Side-chain substitutions in a minibinder against a group II intron maturase domain

The site on this target, the maturase-specific domain of a group II intron protein from Hyphomicrobiales, poses a mixed chemical problem. Its largely helical surface sets bulky aromatic side chains among many arginines and lysines, so a partner must accommodate both hydrophobic groups and positive charge. The binder has 73 residues, three strands and two helices. None of the designs has been made or assayed; all structures and binding effects are computed.

Target sequence: MAEYLRRTTGLELSSEKTKVTSMTDGFEFLGFRFGIYWDKRYGYGPRAQIPKAKACDLRWKVKQLTGRNTSSSLGNKLKEINPILRGWANYYRHCAYAGRVFTSLDWYTGMRIWRWLRRKRPKARERDLWEAYQPSSRRTTRRLWREGPIEQHLLAWTPVCRFRRAWMETPDFAVSSGEPDA

Starting binder sequence: DDDSLSEVVNMGGMDVSIRVKGKSPKAKKLMKKLKKMLKDIKKDWEKDDDDDDDEFDEFFEFLEDNAEVTVED

Folding the sequences together gives this model.
């Protein structure tokens, strides 16, 4: 087995690519983009970012849910969208720059819902839609779509913190405690 | 950063700030391109009921590569 893998150069190819490229963005795993950096305060540690492809996947999902079928009420449409947004934000809240990505995607989602409402109400002016579907939100300075008690979930409402807390709660010896010392 | 171009745009009832780093002719051309793409998308959305919105997704990808978005108060 080891001789076969060596002959096919699988391990050497991986090592060769890693050696030549930047140290910052080496690979994706479990839906995160990892790089390993030396940090003066914490030593070597992984830094996770949201891959562009994963943000694109969320935009695609929102796009599919805000298509030509406008038979649903806005409230029911938001009930369909909101859990997807909430779950996505909870999964990525520990990534570097997560808050910036969340803000951008919240704008994207708002614009998709606006276009969906325009199809649902083709004679309505933009102001008419805001008056009908955003009558009194004071939770944020940001306009958001709402019908009755159901409002657009904002990714930016999710508290963000880097994996630093989880890394600090697991001391270095705990990370390597299951391996024999070489 | 003081060395940047910033434009406030409204689309979908939301005011957002689009910020492009630098004030070079290249940065100014980029900002003009972003504003034109938004204007074209809004015009298409006002009269076109076609759900094939590749132009908006392309704009958003271009925006993410070249600018920063923040929400205005």
């Amino acid at each position: 087995m080891a001789e076969y893998l060596r002959r096919t150069t699988g391990l050497e190819l991986s090592s060769e690519k890693t050696k030549v490229t930047s140290m910052t963005d080496g690979f994706e795993f479990l839906g995160f983009r990892f790089g390993i950096y030396w940090d003066k305060r914490y030593g070597y540690g992984p830094r996770a970012q949201i891959p562009k492809a994963k943000a694109c996947d969320l935009r695609w999902k929102v796009k599919q849910l805000t298509g030509r079928n406008t038979s649903s009420s806005l409230g029911n449409k938001l009930k369909e969208i909101n859990p997807i947004l909430r779950g996505w934000a909870n999964y990525y809240r520990h990534c570097a720059y997560a808050g910036r990505v969340f803000t951008s995607l919240d704008w994207y989602t708002g614009m998709r819902i606006w276009r969906w409402l325009r199809r649902k109400r083709p004679k309505a002016r933009e102001r008419d839609l805001w008056e009908a579907y955003q009558p009194s939100s004071r939770r944020t300075t940001r306009r958001l779509w709402r019908e009755g008690p159901i409002e657009q979930h904002l990714l930016a409402w999710t508290p963000v913190c880097r994996f630093r807390r989880a890394w600090m709660e697991t001391p270095d010896f705990a990370v390597s405690s299951g391996e024999p010392d070489a | 950063d003081d060395d940047s171009l910033s434009e406030v745009v409204n689309m979908g009832g939301m005011d957002v700030s689009i910020r492009v780093k630098g004030k070079s002719p290249k940065a100014k051309k980029l900002m003009k391109k972003l504003k034109k793409m938004l204007k074209d998308i809004k015009k298409d959305w006002e009269k076109d009921d076609d759900d094939d919105d590749d132009e908006f997704d392309e704009f958003f990808e271009f925006l993410e590569d070249n600018a920063e978005v923040t929400v205005e108060d």

Each mutant is built on, and compared with, the best design so far, called the current lead. Substitutions always refer to the binder.

The first mutant is E46I+D54E. Binder E46, in helix 1, grazes target R118, and binder D54, in helix 2, forms a salt bridge with target K63. Following these substitutions, the binder is predicted to bind about as tightly as the current lead, which is retained. I46 remains peripheral and E54 keeps the bridge, suggesting that either acid can reach this lysine.

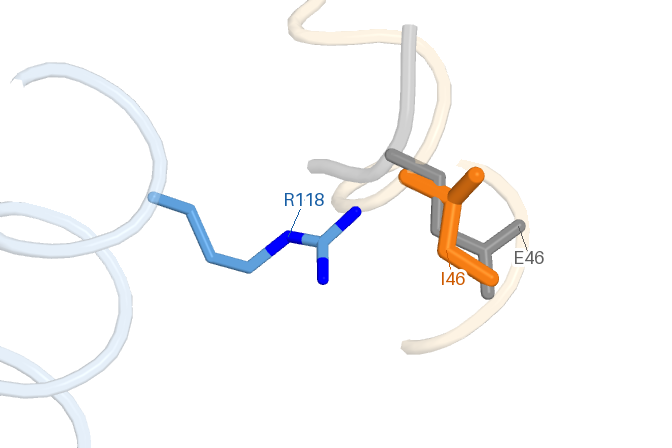
E46I beside target R118, with the old side chain gray, the new one orange and the target blue. These views use one predicted model apiece and draw its polar contacts as dashes; only those that persist from model to model count as bonds in the text.

In M14F+D57E, the strand 2 methionine lies against target W107 and R142, while the helix 2 aspartate pairs with target K63 and R112 and hydrogen-bonds to Y108. In predicted binding, this mutant is severely impaired, and it is discarded. No reliable bound arrangement emerges, so contacts cannot show whether the rigid ring or the longer acid is responsible.

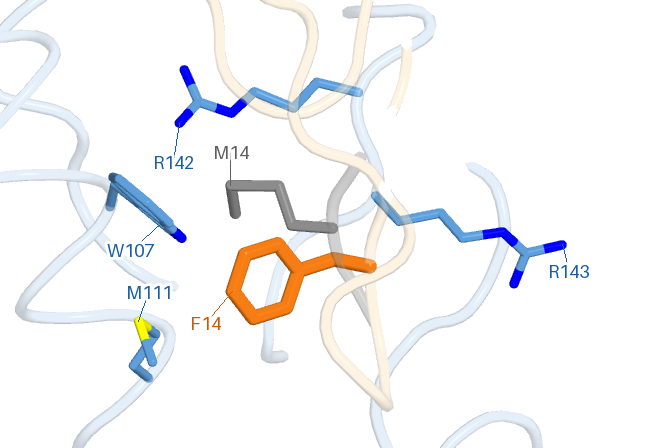
M14F with target W107, M111, R142 and R143.

D57L+D73Q replaces the same aspartate along with the binder's terminal residue, which hydrogen-bonds to target T141. If both are applied, binding is expected to go down, and the lead stands. Q73 keeps its hydrogen bond and adds contact with target R142, but L57 merely rests against target R59, giving up the aspartate's polar interactions. Removing an acid from between basic residues is the likelier cause.

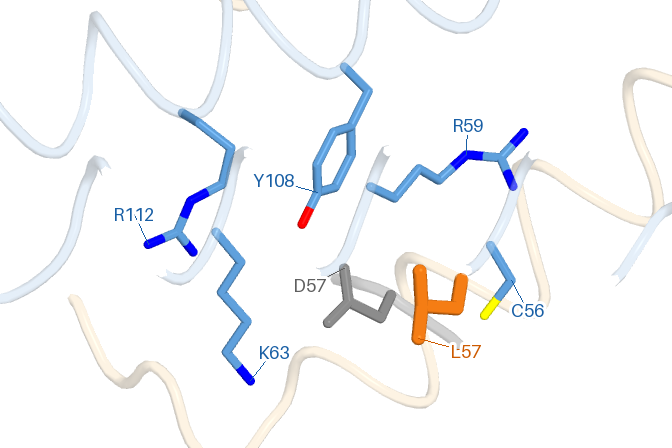
D57L among target C56, R59, K63, Y108 and R112.

V16I+F60V alters a strand 2 valine touching target W107 and a helix 2 phenylalanine spanning target R59, S104, W107 and Y108. Under this pair, modelled binding is essentially unaffected, and neither is kept. I16 still meets W107, and V60 loses only S104. Binder F56 and D57 gain packing on W107 and Y108, respectively, perhaps compensating for the missing ring.

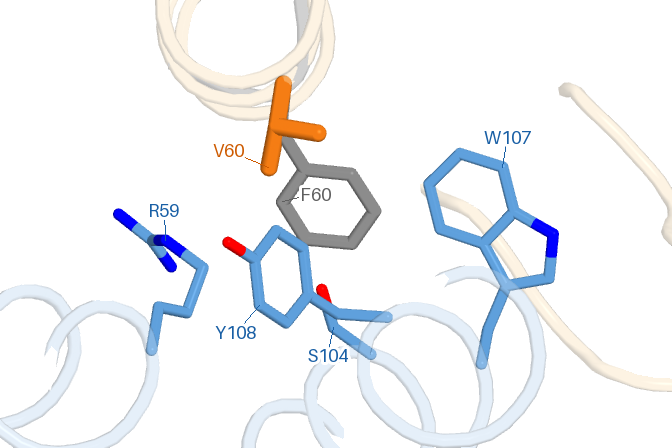
F60V with target R59, S104, W107 and Y108.

In M11L+D50E, the strand 1 methionine contacts target M111 and W114, and the loop aspartate forms a salt bridge with target R68. Following the change, the binder is expected to hold the target about as tightly as before, leaving the lead in place. L11 trades W114 for W107, apparently an even hydrophobic exchange. E50 only brushes R68, so that bridge seems dispensable here.

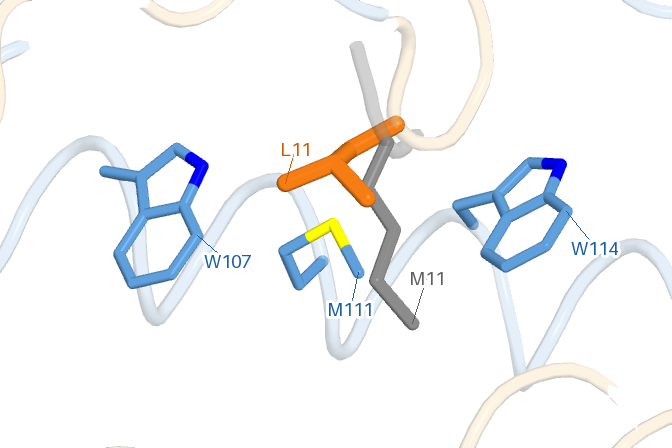
M11L with target W107, M111 and W114.

D15G removes a strand 2 side chain that has no persistent contact with the target. Binding is predicted to be improved, and this mutant becomes the current lead. G15 makes no steady contact either, so the interface offers no direct explanation. Glycine might let the strand settle differently between binder M14 and V16, which both touch target W107.

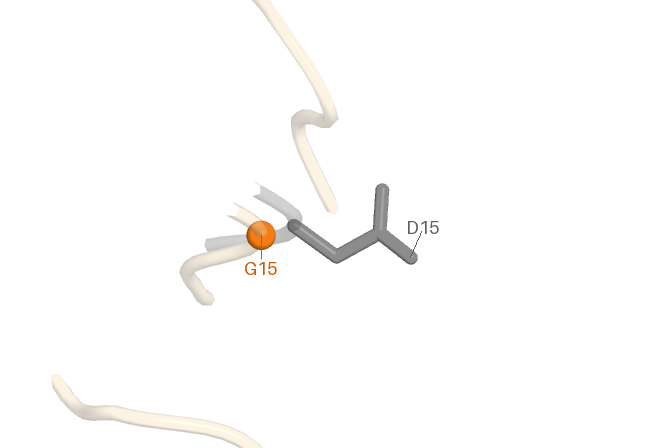
D15G, with no target residue near enough to be drawn.

F56L+E61N falls in helix 2, where F56 lies against target Y108 and M111 and E61 skims target C56 and R59. With both applied, computed binding goes up, and this becomes the lead. L56 touches its neighbors only lightly, while N61 hydrogen-bonds to target R59 and meets target K52 through packing and a backbone hydrogen bond. These new interactions may outweigh the lost bridges from binder D54 and D57 to target K63, although neither substitution is tested alone.

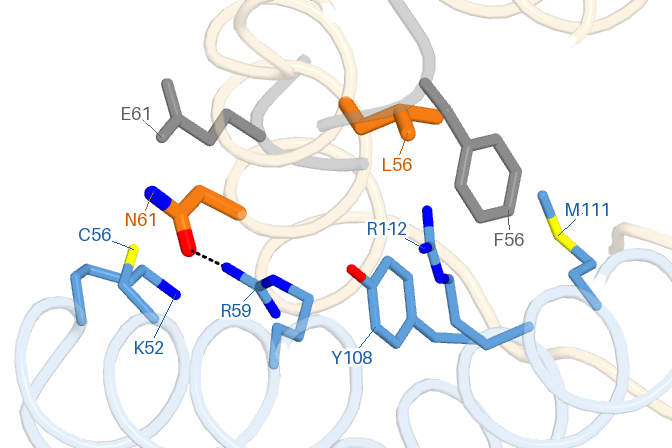
E61N and F56L with target K52, C56, R59, Y108, M111 and R112.

V16I+L38I involves the strand 2 valine on target W107 and a helix 1 leucine at the edge of the same ring. Under these substitutions, predicted binding is worse, and they are dropped. I16 keeps its contact, whereas I38 has no steady one. Since V16I was tolerated in an earlier combination, suspicion falls on I38, whose branching near the backbone suits a helix less well.

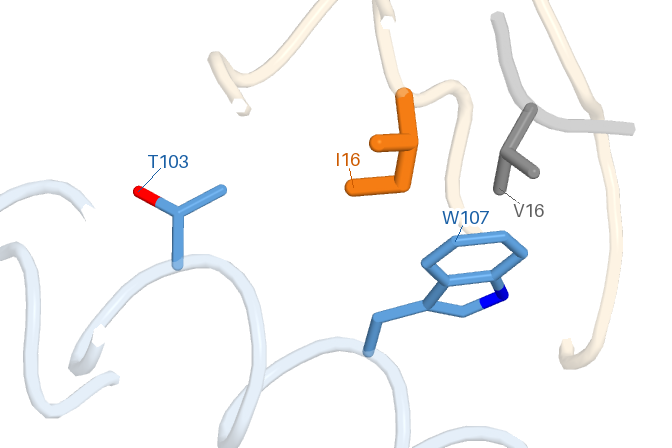
V16I beside target T103 and W107.

In G12D+F60Y, the glycine in the turn between strands 1 and 2 lies close to target G110, M111 and W114, and F60 contacts target R59, W107, Y108 and M111. Following this pair, the binder is predicted to bind less tightly, and the lead is unchanged. The binder shifts: D12 presses on target W114 and pairs with R118 but approaches the like-charged E126, while Y60 leaves W107 and M111 for S104 and L105. Either charge repulsion or disturbed aromatic packing could contribute.

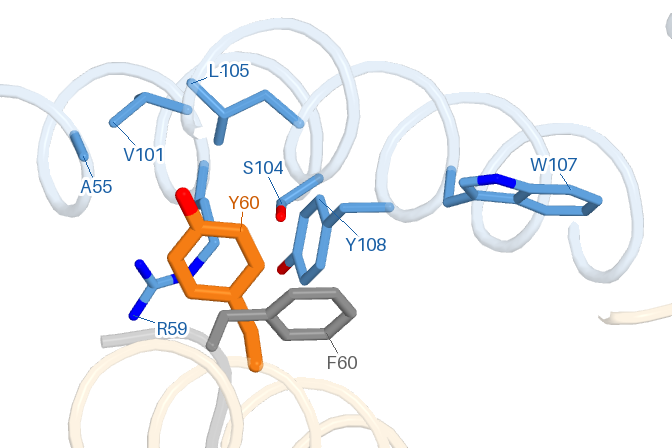
F60Y with target A55, R59, V101, S104, L105, W107 and Y108.

G12N+L63I combines the turn glycine with a helix 2 leucine resting on target W107. In modelled binding, the mutant is greatly impaired, and it is set aside. The binder moves, with N12 against target W114 and I63 leaving W107 to graze S104. Crowding at the turn and lost cover for the tryptophan are both plausible causes.

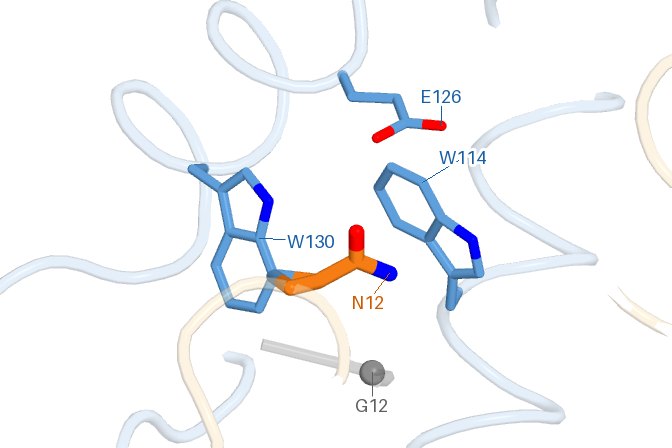
G12N near target W114, E126 and W130, with the old binder overlaid on the new pose.

G12Q changes only that glycine, beside target G110, M111 and W114. If it is applied, binding is expected to fall sharply, so G12 stays. Q12 contacts W114, but binder W45 and D48 lose packing on target R112 and R115, respectively. The turn probably lacks room for the side chain or needs a backbone conformation that favors glycine, which would also fit the aspartate and asparagine results.

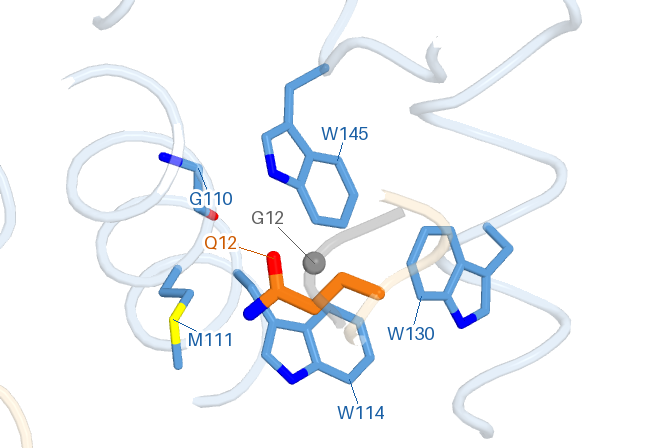
G12Q with target G110, M111, W114, W130 and W145, the old binder overlaid on the new pose.

D53N turns a helix 2 acid, which in the current lead packs and forms a salt bridge with target K63, into its neutral amide. Under this substitution, computed binding is much worse, and D53 is retained. N53 only brushes target R112 and R115, and the binder is displaced. Because the two side chains are similar in size, the negative charge is probably what matters.

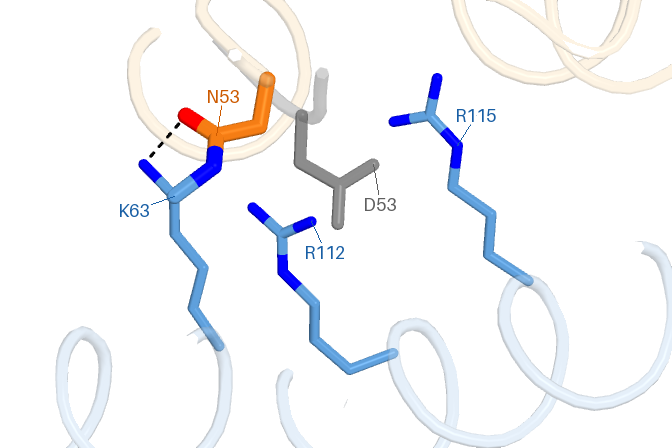
D53N with target K63, R112 and R115, the old binder overlaid on the new pose.

In D49E+D73R, loop residue D49 makes a backbone hydrogen bond with target R115, and terminal D73 packs and hydrogen-bonds with target T141. Following these changes, predicted binding is about as tight as in the lead, which stays. E49 preserves the backbone bond, while R73 barely reaches target T141 and R142. The pose moves and the binder's turn gains backbone hydrogen bonds to target Q134 and W145, possibly offsetting the losses.

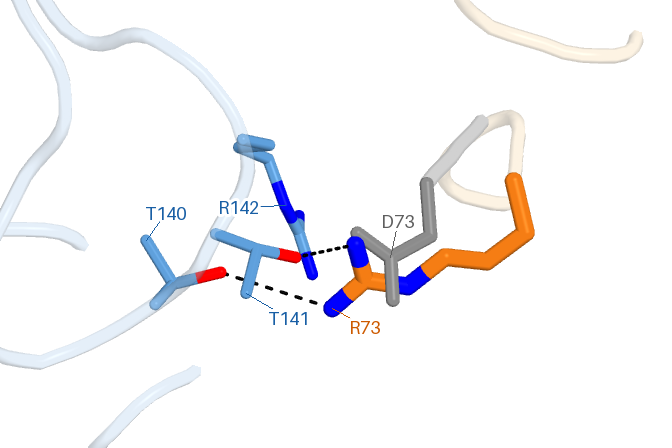
D73R near target T140, T141 and R142, with the old binder overlaid on the new pose.

G12A+L56K alters the turn glycine near target W114 and the helix 2 leucine lightly touching target Y108 and M111. Predicted binding is heavily impaired, and the mutant is discarded. In a shifted pose, A12 meets W114 and gains a backbone hydrogen bond to target Q134, while K56 sits near the positive target R115. Even a methyl group may be too much at the turn, but the charge repulsion prevents assigning the loss to alanine alone.

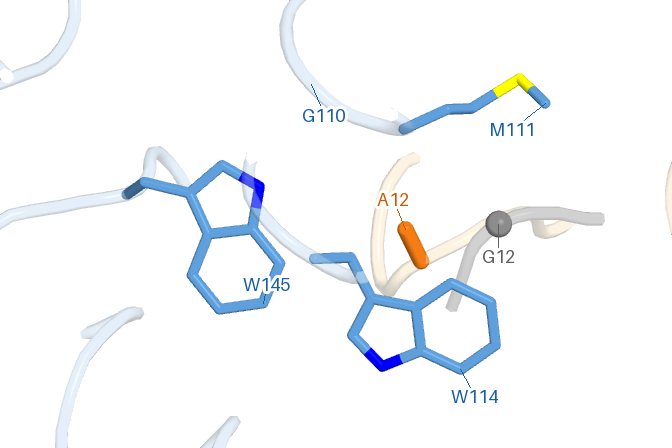
G12A with target G110, M111, W114 and W145.

In E64D+V69I, the helix 2 glutamate pairs with target R59, hydrogen-bonds to S104 and packs on V101 and S104; the strand 3 valine touches target W107. With both applied, binding is expected to go up, and the mutant becomes the lead. D64 keeps the polar interactions on a shorter side chain, and I69 extends its packing to target T103 and S104. The turn also forms backbone hydrogen bonds to target Q134 and W145. Fuller packing beside W107 is a plausible reason, though the substitutions are not separated.

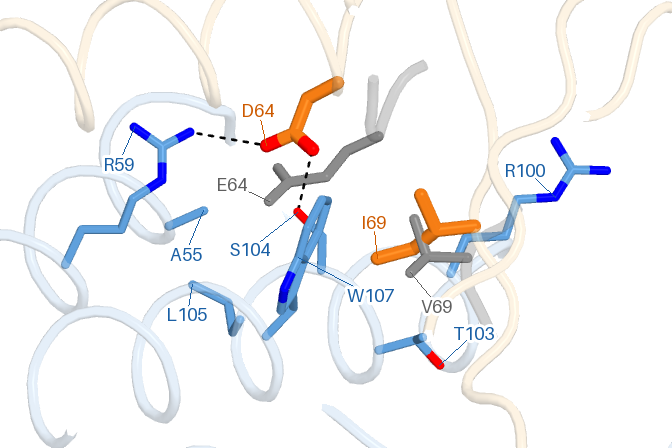
E64D and V69I with target A55, R59, R100, T103, S104, L105 and W107.

In M11L+K26E, the strand 1 methionine contacts target M111 and makes a backbone hydrogen bond with W107, while K26 in helix 1 has no steady target contact. Under this pair, modelled binding is worse, and the lead stands. L11 adds contact with target W114 but loses the hydrogen bond, and E26 stays off the interface. M11L was tolerated earlier, when that bond was absent, so its loss may matter now; an indirect effect of E26 is also possible.

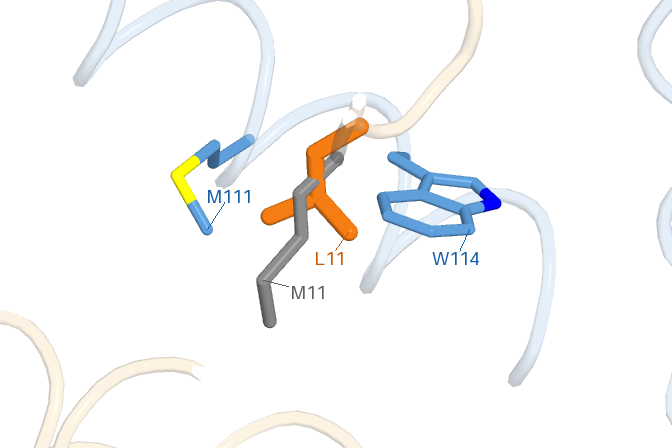
M11L beside target M111 and W114.

The best design overall carries D15G+F56L+E61N+E64D+V69I. It is predicted to bind far better than the starting binder, with a confidently modelled interface.

Final binder sequence: DDDSLSEVVNMGGMGVSIRVKGKSPKAKKLMKKLKKMLKDIKKDWEKDDDDDDDELDEFFNFLDDNAEITVED

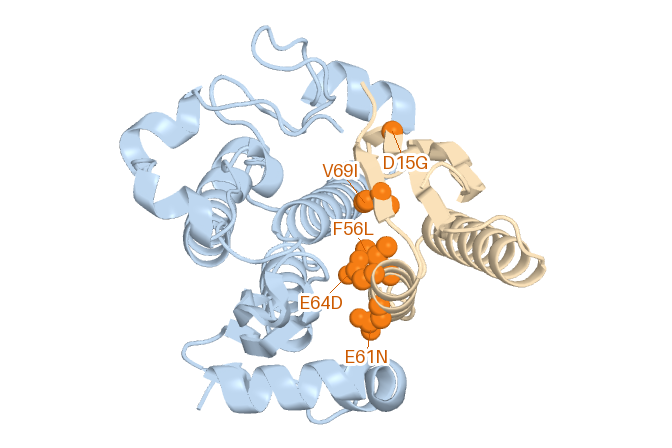
The final complex, with the target pale blue, the binder pale orange and side chains that differ from the start as orange spheres.

The predictions favor a hydrophobic center with an acidic rim. Target W107 is surrounded by binder V9, M14, V16, I18, L38, F59, F60, L63 and I69, while binder M11, W45 and L56 cover the neighboring patch of target Y108, M111 and W114. Around these, binder D53 engages target R112, R115 and R119, D54 and D57 meet K63, N61 and D64 meet R59, and D65 and E68 pair with K52 and R100. The clearest preferences are an acid at binder position 53 and glycine at 12, with glycine also favored at 15 for reasons the contacts leave open; positions 46, 49, 50 and 73 appear more forgiving. The models argue against a side chain at position 12 or a neutral amide at 53 and, less firmly because these changes come in pairs, against replacing D57, placing a positive charge at 56, or withdrawing hydrophobic side chains from target W107.